# Replacements in a nanobody against a WXG100 family protein

The surface covered by the nanobody was mostly helical, a mix of hydrophobic and polar side chains with a short loop alongside. It belonged to a WXG100 family type VII secretion target from Actinomycetes. All structures and binding outcomes described here came from computation, and none was measured.

Target sequence: MVPDSSAPLPQVRSVGCDEAAAALTAYRRDAGTSHSGQAAAAQQTYRDLMGAALNAQGAVGAKIRRLAAEFQELNFRLTGMTGGDPNQVIADINTDVAEFNRLCAFG

Starting nanobody: EVQLVESGGGLVKPGGSLRLSCAASGFTISTYEMAWFRQAPGKEREFVSKIKRDGSTDYADSVKGRFTISRDNAKNSLYLQMNSLRAEDTAVYYCARDDDDTFFIQYIWGQGTLVTVSS

Folding the sequences together gives this model.
Amino acid sequence: MVPDSSAPLPQVRSVGCDEAAAALTAYRRDAGTSHSGQAAAAQQTYRDLMGAALNAQGAVGAKIRRLAAEFQELNFRLTGMTGGDPNQVIADINTDVAEFNRLCAFG
Amino acid sequence: EVQLVESGGGLVKPGGSLRLSCAASGFTISTYEMAWFRQAPGKEREFVSKIKRDGSTDYADSVKGRFTISRDNAKNSLYLQMNSLRAEDTAVYYCARDDDDTFFIQYIWGQGTLVTVSS
């Protein structure tokens, strides 16, 4: 076999990775640029990530739960349920998605 | 901490002019594409204008020839000069930083400034 260095080894991704990745893809598809669209998508992403986290363990499970909490907070700040700047949560989400992708690519 | 703070909104008669400002902090404005969006009551937020890193600009068809986006890198600020204002320009105007699509969430938003165009 001559896989290039980017070819995946045969391995099973950690429990929760595929479901969480699908939730994140759906956020990007559905959010758009409006506050109401972003808030609705954030709420749905929170629910989907909580589902993905049900059987996830270890660092992957912890990251999925952290992301879920961040999307819930994004919804709260966008809808005015809590104070604070949505942009702070967005920065945290961007960081945590990058780490989630690392954890799920190799694990 | 990244922040975008818009100012300069107000009440103006049709045909009038306003200049909006957006003060950026926590990042260097010249390293990003920057944009203005607006949201009229009961409508979705819509694109108005953007300025790219190289200084080139784009405009929505509805504002071409009337609005001018610019930036002042020394003041770390973005501007929108709005001329020949019409009632349909009434909206909350938002400054946005475009993080491009390599970031999971592409846009960072200001809180908005209200422009009312009314007799």

Residues were numbered sequentially along each chain, without an antibody numbering scheme. Each candidate was built on the best design so far, the incumbent, and compared with it.

## F103→Q and F104→L

The first candidate replaced adjacent phenylalanines in CDR3, the binder's third hypervariable loop. Neither had assignable contacts, because the start could not be placed reliably on the target. The candidate was superior by the score and became the incumbent.

Q103 rested against target N94 and hydrogen-bonded through its backbone to target R28. L104 lay against target L24, Y27, F71 and V97, with a backbone hydrogen bond to N94. Leucine plausibly suited this hydrophobic patch, but neither replacement could be credited alone.

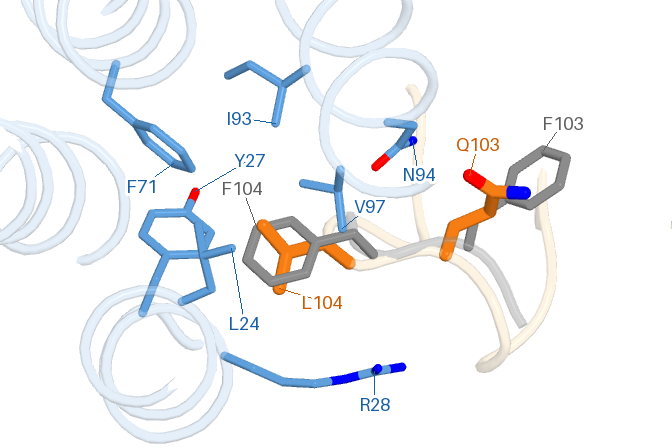
F103→Q and F104→L, with old side chains gray, new ones orange, and target residues including L24, Y27, R28 and N94 blue. Only one of the repeated predictions is pictured each time, with dashes for its possible hydrogen bonds; the text counts only contacts that most of the models share.

## I105→P

Binder I105, also in CDR3, contacted target Y27, I90 and I93, and its backbone hydrogen-bonded to N94. Proline was far inferior by the score and left no dependable pose. It lacks both a backbone NH and isoleucine's reach, so it probably compromised hydrogen bonding and packing together.

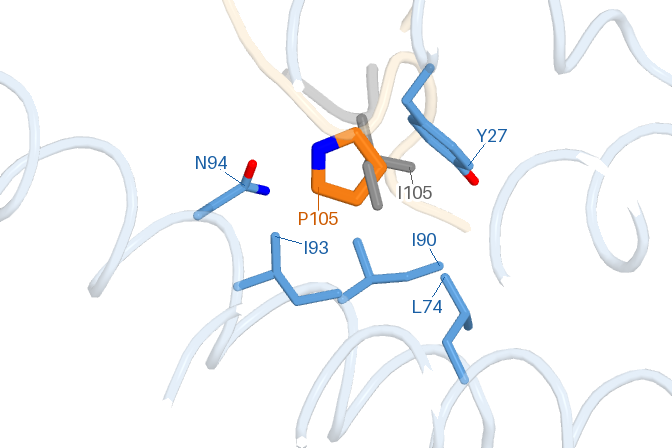
I105→P beside target Y27, I90, I93 and N94.

## D101→N and Q103→F

Both CDR3 residues made backbone hydrogen bonds to target R28, and Q103 also touched target N94. By the score, this pair was far inferior, and its placement was uncertain. Losing a negative charge near arginine, or putting a ring beside polar N94, could have been responsible.

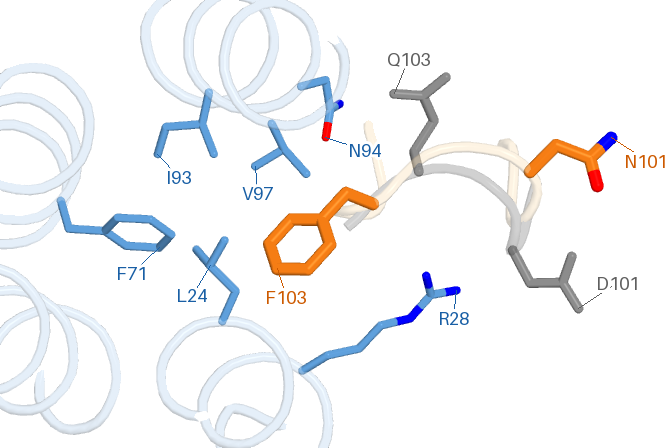
D101→N and Q103→F near target R28 and N94.

## D98→E

In CDR3, D98 had no persistent target contact. Lengthening it by one methylene gave a candidate superior by the score, and E98 was carried forward.

E98 had no stable partner either. Elsewhere, binder F37 and Y107 came to rest on target T33, while binder R45 lost its backbone hydrogen bond to that residue. Any benefit was presumably indirect.

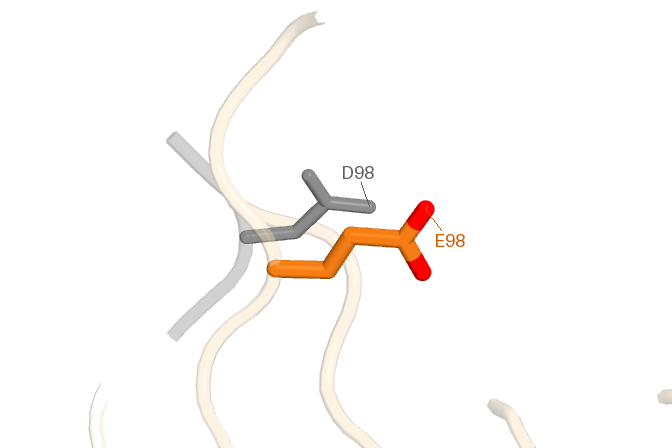
D98→E, with no target residue near enough to be drawn.

## L104→N

Binder L104 occupied the patch formed by target L24, Y27, F71 and V97. Asparagine proved far inferior by the score, yielding no reliable complex. Since the two side chains are similar in size, the likely cost was placing a polar amide on a hydrophobic surface.

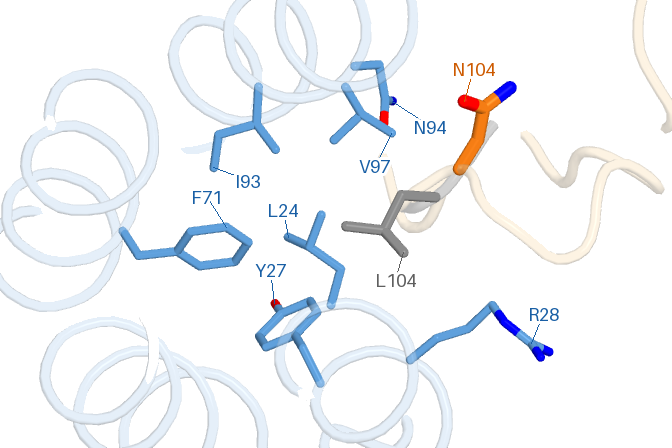
L104→N among target L24, Y27, F71 and V97.

## Q103→D and Y107→E

In the incumbent's CDR3, Q103 touched and hydrogen-bonded to target N94, while Y107 leaned on target T33. The candidate was far inferior by the score and could not be positioned with confidence. Two new carboxylates may have been costly to shield from water, though their effects were not separated.

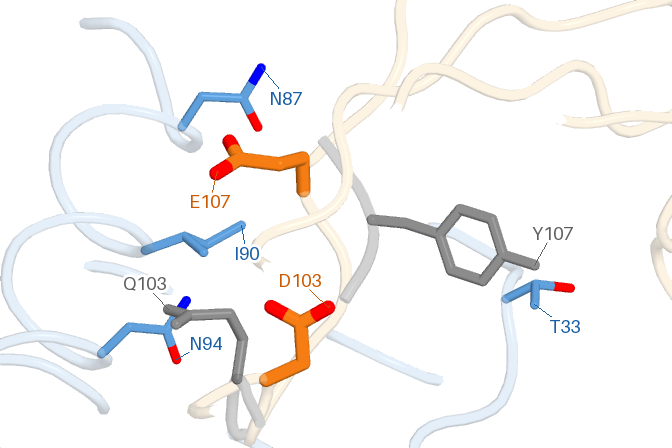
Q103→D and Y107→E with target T33, N87, I90 and N94.

## Y107→W and I108→W

Binder Y107 contacted target T33, and its CDR3 neighbour I108 contacted target N87. With two tryptophans, the design was far inferior by the score.

The nanobody shifted, bringing W107 against target Q38 while W108 stayed on N87. Framework Q39 and R45 gained contacts with target L78, and E44 with target A39, but F37 left target T33. The bulky rings may have forced a poorer fit despite the added contacts.

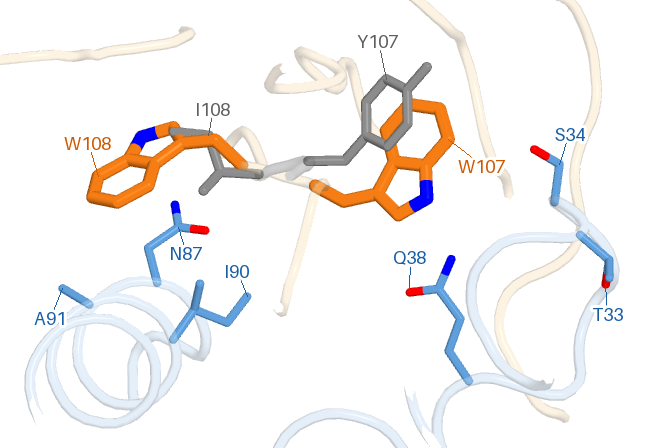
Y107→W and I108→W near target T33, Q38 and N87.

## L104→D and Y107→I

Binder L104 sat on the hydrophobic patch around target Y27 and V97, and Y107 on target T33. Replacing both gave a far inferior result by the score, with no trustworthy pose. A charge on that patch was the likelier cause, given the earlier result with asparagine, although I107 was not tested alone.

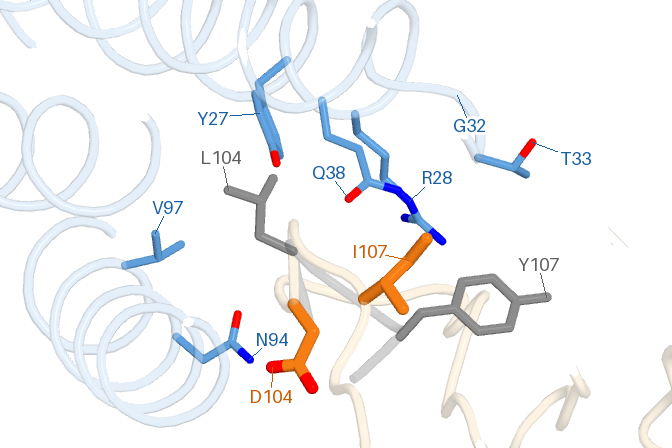
L104→D and Y107→I with target Y27, T33 and V97.

## L104→M and Q106→N

Binder L104 met target L24, Y27, F71 and V97, whereas Q106 in CDR3 only grazed target R28. This candidate was inferior by the score.

M104 kept the backbone hydrogen bond to target N94 and most of the packing, but no longer reached F71. N106 had no lasting contact. Flexible methionine may have fitted the patch less snugly, though shortening residue 106 could also have mattered.

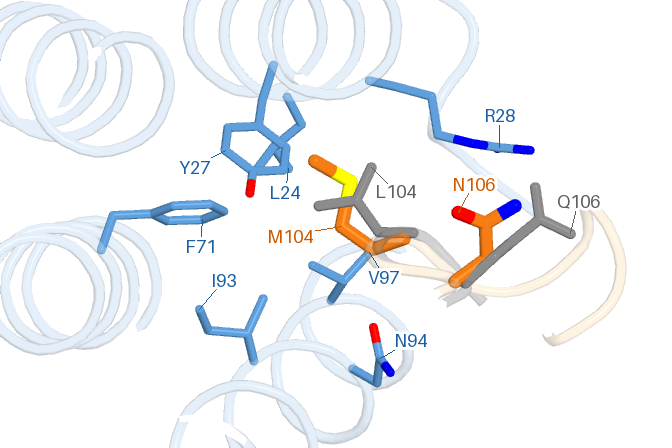
L104→M and Q106→N beside target L24, Y27, R28 and F71.

## Y107→S and I108→L

Binder Y107 and I108 rested on target T33 and N87, respectively. By the score, their replacement was inferior.

In an altered pose, S107 hydrogen-bonded to target Q38 and L108 remained on N87. Binder Q39 and R45 reached target L78, and I105 reached target F71, while F37 lost T33. Reduced packing on the target loop was one possible cause, but the contacts gave no clear explanation.

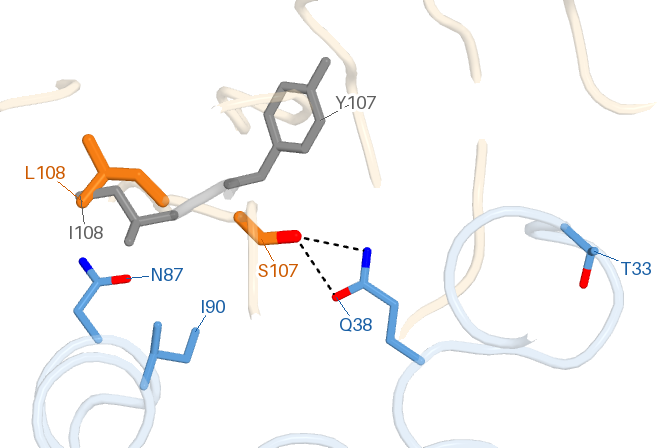
Y107→S and I108→L near target T33, Q38 and N87.

## L104→I and I105→K

Together, binder L104 and I105 covered target L24, Y27, F71, I90, I93 and V97. The candidate came out far inferior by the score and lacked a credible pose. Lysine's charge among the target's isoleucines was a plausible cause, although branching near the backbone at 104 might have contributed.

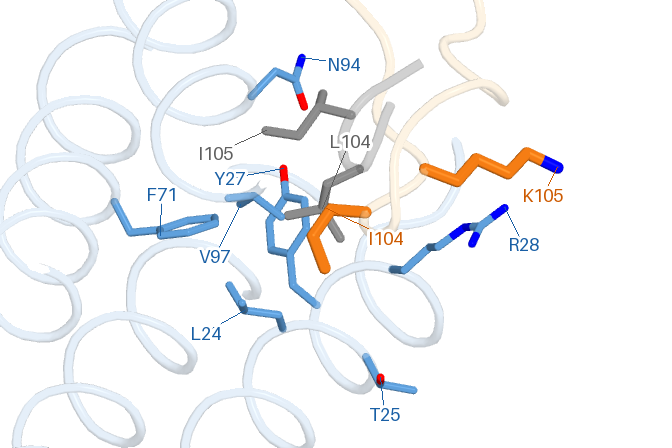
L104→I and I105→K with target L24, Y27, F71 and V97.

## Q103→S and Q106→Y

Binder Q103 hydrogen-bonded to target N94 and, through its backbone, to R28, which Q106 only brushed. The pair was far inferior by the score.

Y106 lay against R28 and hydrogen-bonded to it, while S103 kept its backbone bond but lost N94. Serine was probably too short to stand in for glutamine, though tyrosine may have carried its own penalty.

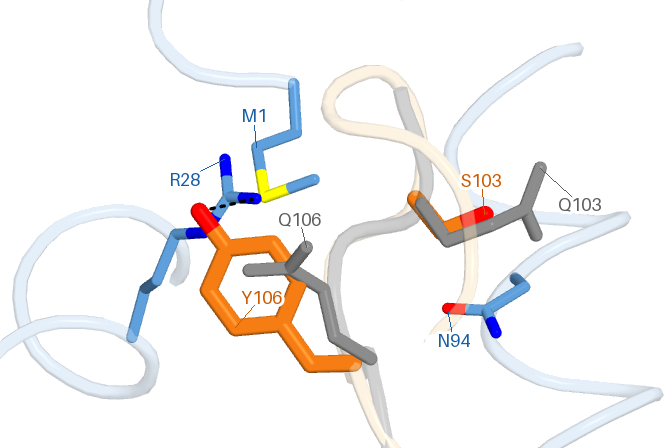
Q103→S and Q106→Y beside target R28 and N94.

## I105→N and Y107→V

Binder I105 nestled against target Y27, I90 and I93, and Y107 against target T33. Far inferior by the score, this candidate had no well-defined placement. A polar amide at 105 seemed poorly matched to those hydrophobic partners, but this pair alone could not assign the cause.

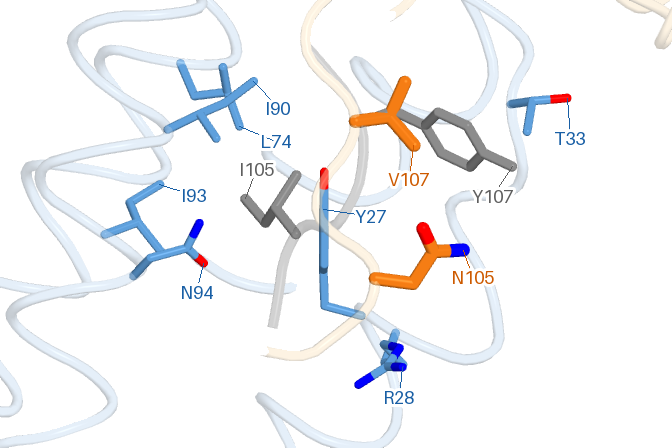
I105→N and Y107→V laid onto the earlier design's pose, near target Y27, T33, I90 and I93.

## Y107→V

Here only binder Y107, which touched target T33, was replaced. The result was about level by the score, and the incumbent stayed.

V107 just skimmed target Q38 and I90. As the pose moved, binder Q39, F47 and I105 gained contacts with target L78, H35 and F71, respectively, while binder F37 and I108 lost theirs with T33 and N87. The tyrosine ring appeared dispensable, which pointed to N105 as the previous candidate's main liability.

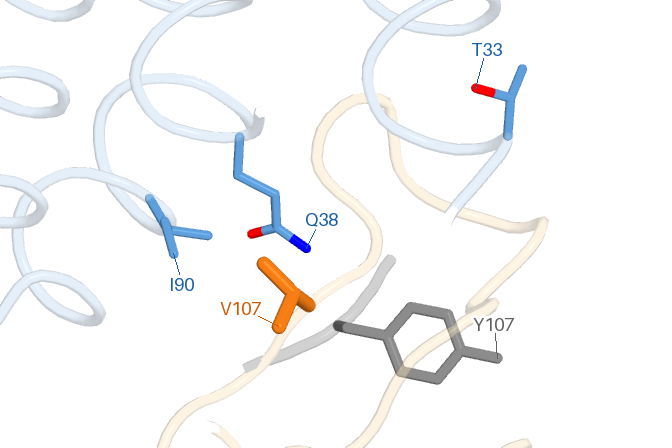
Y107→V near target T33, Q38 and I90.

## L104→F and Y107→V

Binder L104 contacted target L24, Y27, F71 and V97, and Y107 still lay on target T33. This combination was far superior by the score, and both replacements entered the incumbent.

F104 pressed against target L24, Y27, R28 and V97, with backbone hydrogen bonds to R28 and N94, while V107 made only glancing contact with target I90. The pose shifted, and Q103 gave up its backbone bond to R28. Framework Q39 now hydrogen-bonded to the target backbone at L78, and E44 at A39 and A40.

Because V107 alone had changed the outcome little, the gain was attributable to F104, at least alongside valine. Its broad ring probably covered the patch and the aliphatic part of R28 better than leucine did.

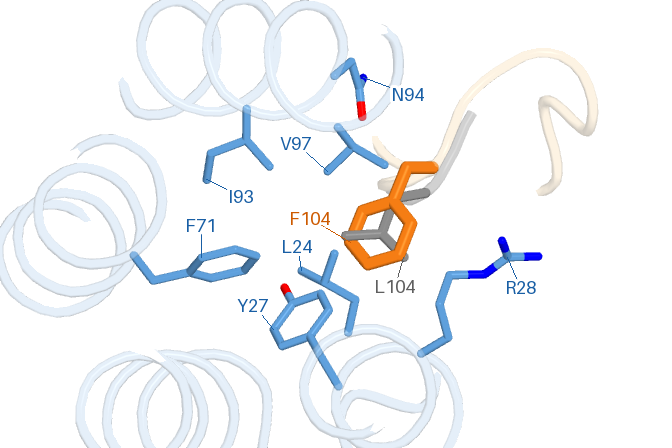
L104→F among target L24, Y27, R28 and V97.

## E98→Y

Binder E98 now lightly touched target T33. Tyrosine was far inferior by the score. Y98 settled against T33, but binder E44 lost its hydrogen bonds to target A39 and A40, suggesting that the ring gained local packing at the framework's expense.

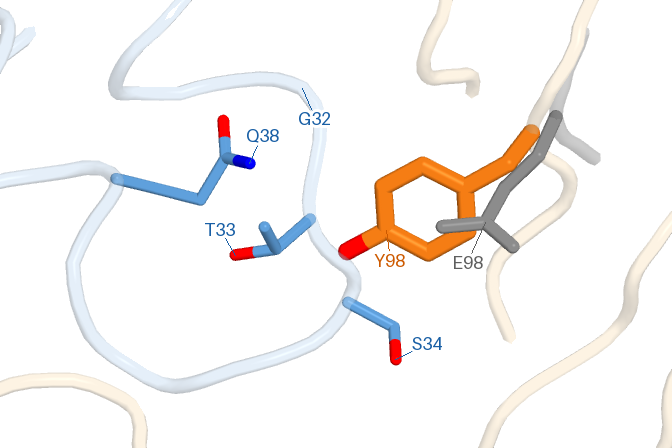
E98→Y beside target T33, S34 and Q38.

## Q103→F and I105→K

Binder Q103 hydrogen-bonded to target N94, and I105 lay on target Y27, I90 and I93. By the score the candidate was far inferior, and no convincing pose emerged. Either mismatch could have contributed: a nonpolar ring facing an amide, or a charge facing hydrophobic side chains.

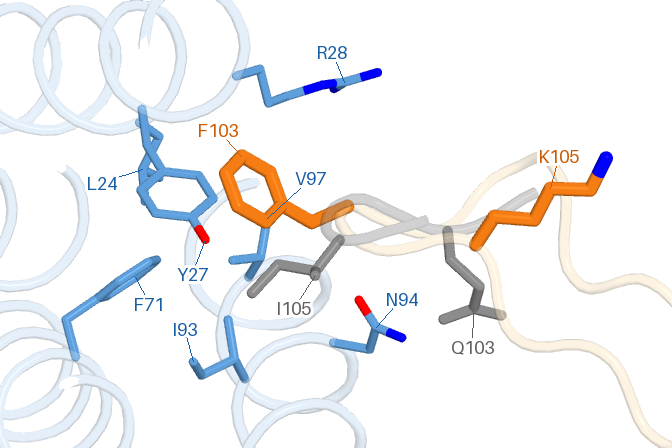
Q103→F and I105→K with target Y27, I93 and N94.

## The final design and what the target favored

The best design carried D98→E, F103→Q and Y107→V, with position 104 back at its starting phenylalanine. It was far superior to the start by the score, and its interface was predicted with confidence.

Final sequence: EVQLVESGGGLVKPGGSLRLSCAASGFTISTYEMAWFRQAPGKEREFVSKIKRDGSTDYADSVKGRFTISRDNAKNSLYLQMNSLRAEDTAVYYCAREDDDTQFIQVIWGQGTLVTVSS

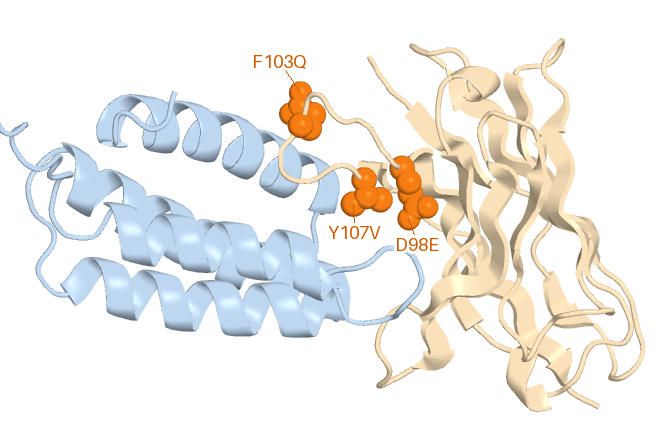
The whole final complex, with the target pale blue, the binder pale orange, and side chains that differ from the start as orange spheres.

The predictions favored an interface centred on binder positions 103 to 105. Glutamine at 103 offered a hydrogen bond to target N94. Position 104 called for a large hydrophobic side chain, preferably phenylalanine, against target L24, Y27, R28 and V97. Isoleucine at 105 suited target Y27, I90 and I93, and the backbones of both 104 and 105 bonded to N94.

Around this core, glutamate was preferred at 98, and valine sufficed at 107. Binder I108 touched target N87, while framework W109 lay on target L78 and P86 and bonded through its backbone to N87. Further framework support came from Q39 and R45 at target L78, E44 at A39 and A40, and F47 at S34, although no framework position was varied.

Predicted binding suffered with polar or charged residues at 104 or 105, proline at 105, and tyrosine at 98. Candidates that gave up Q103 or put tryptophans at 107 and 108 were also disfavored, though those replacements were tested only in pairs.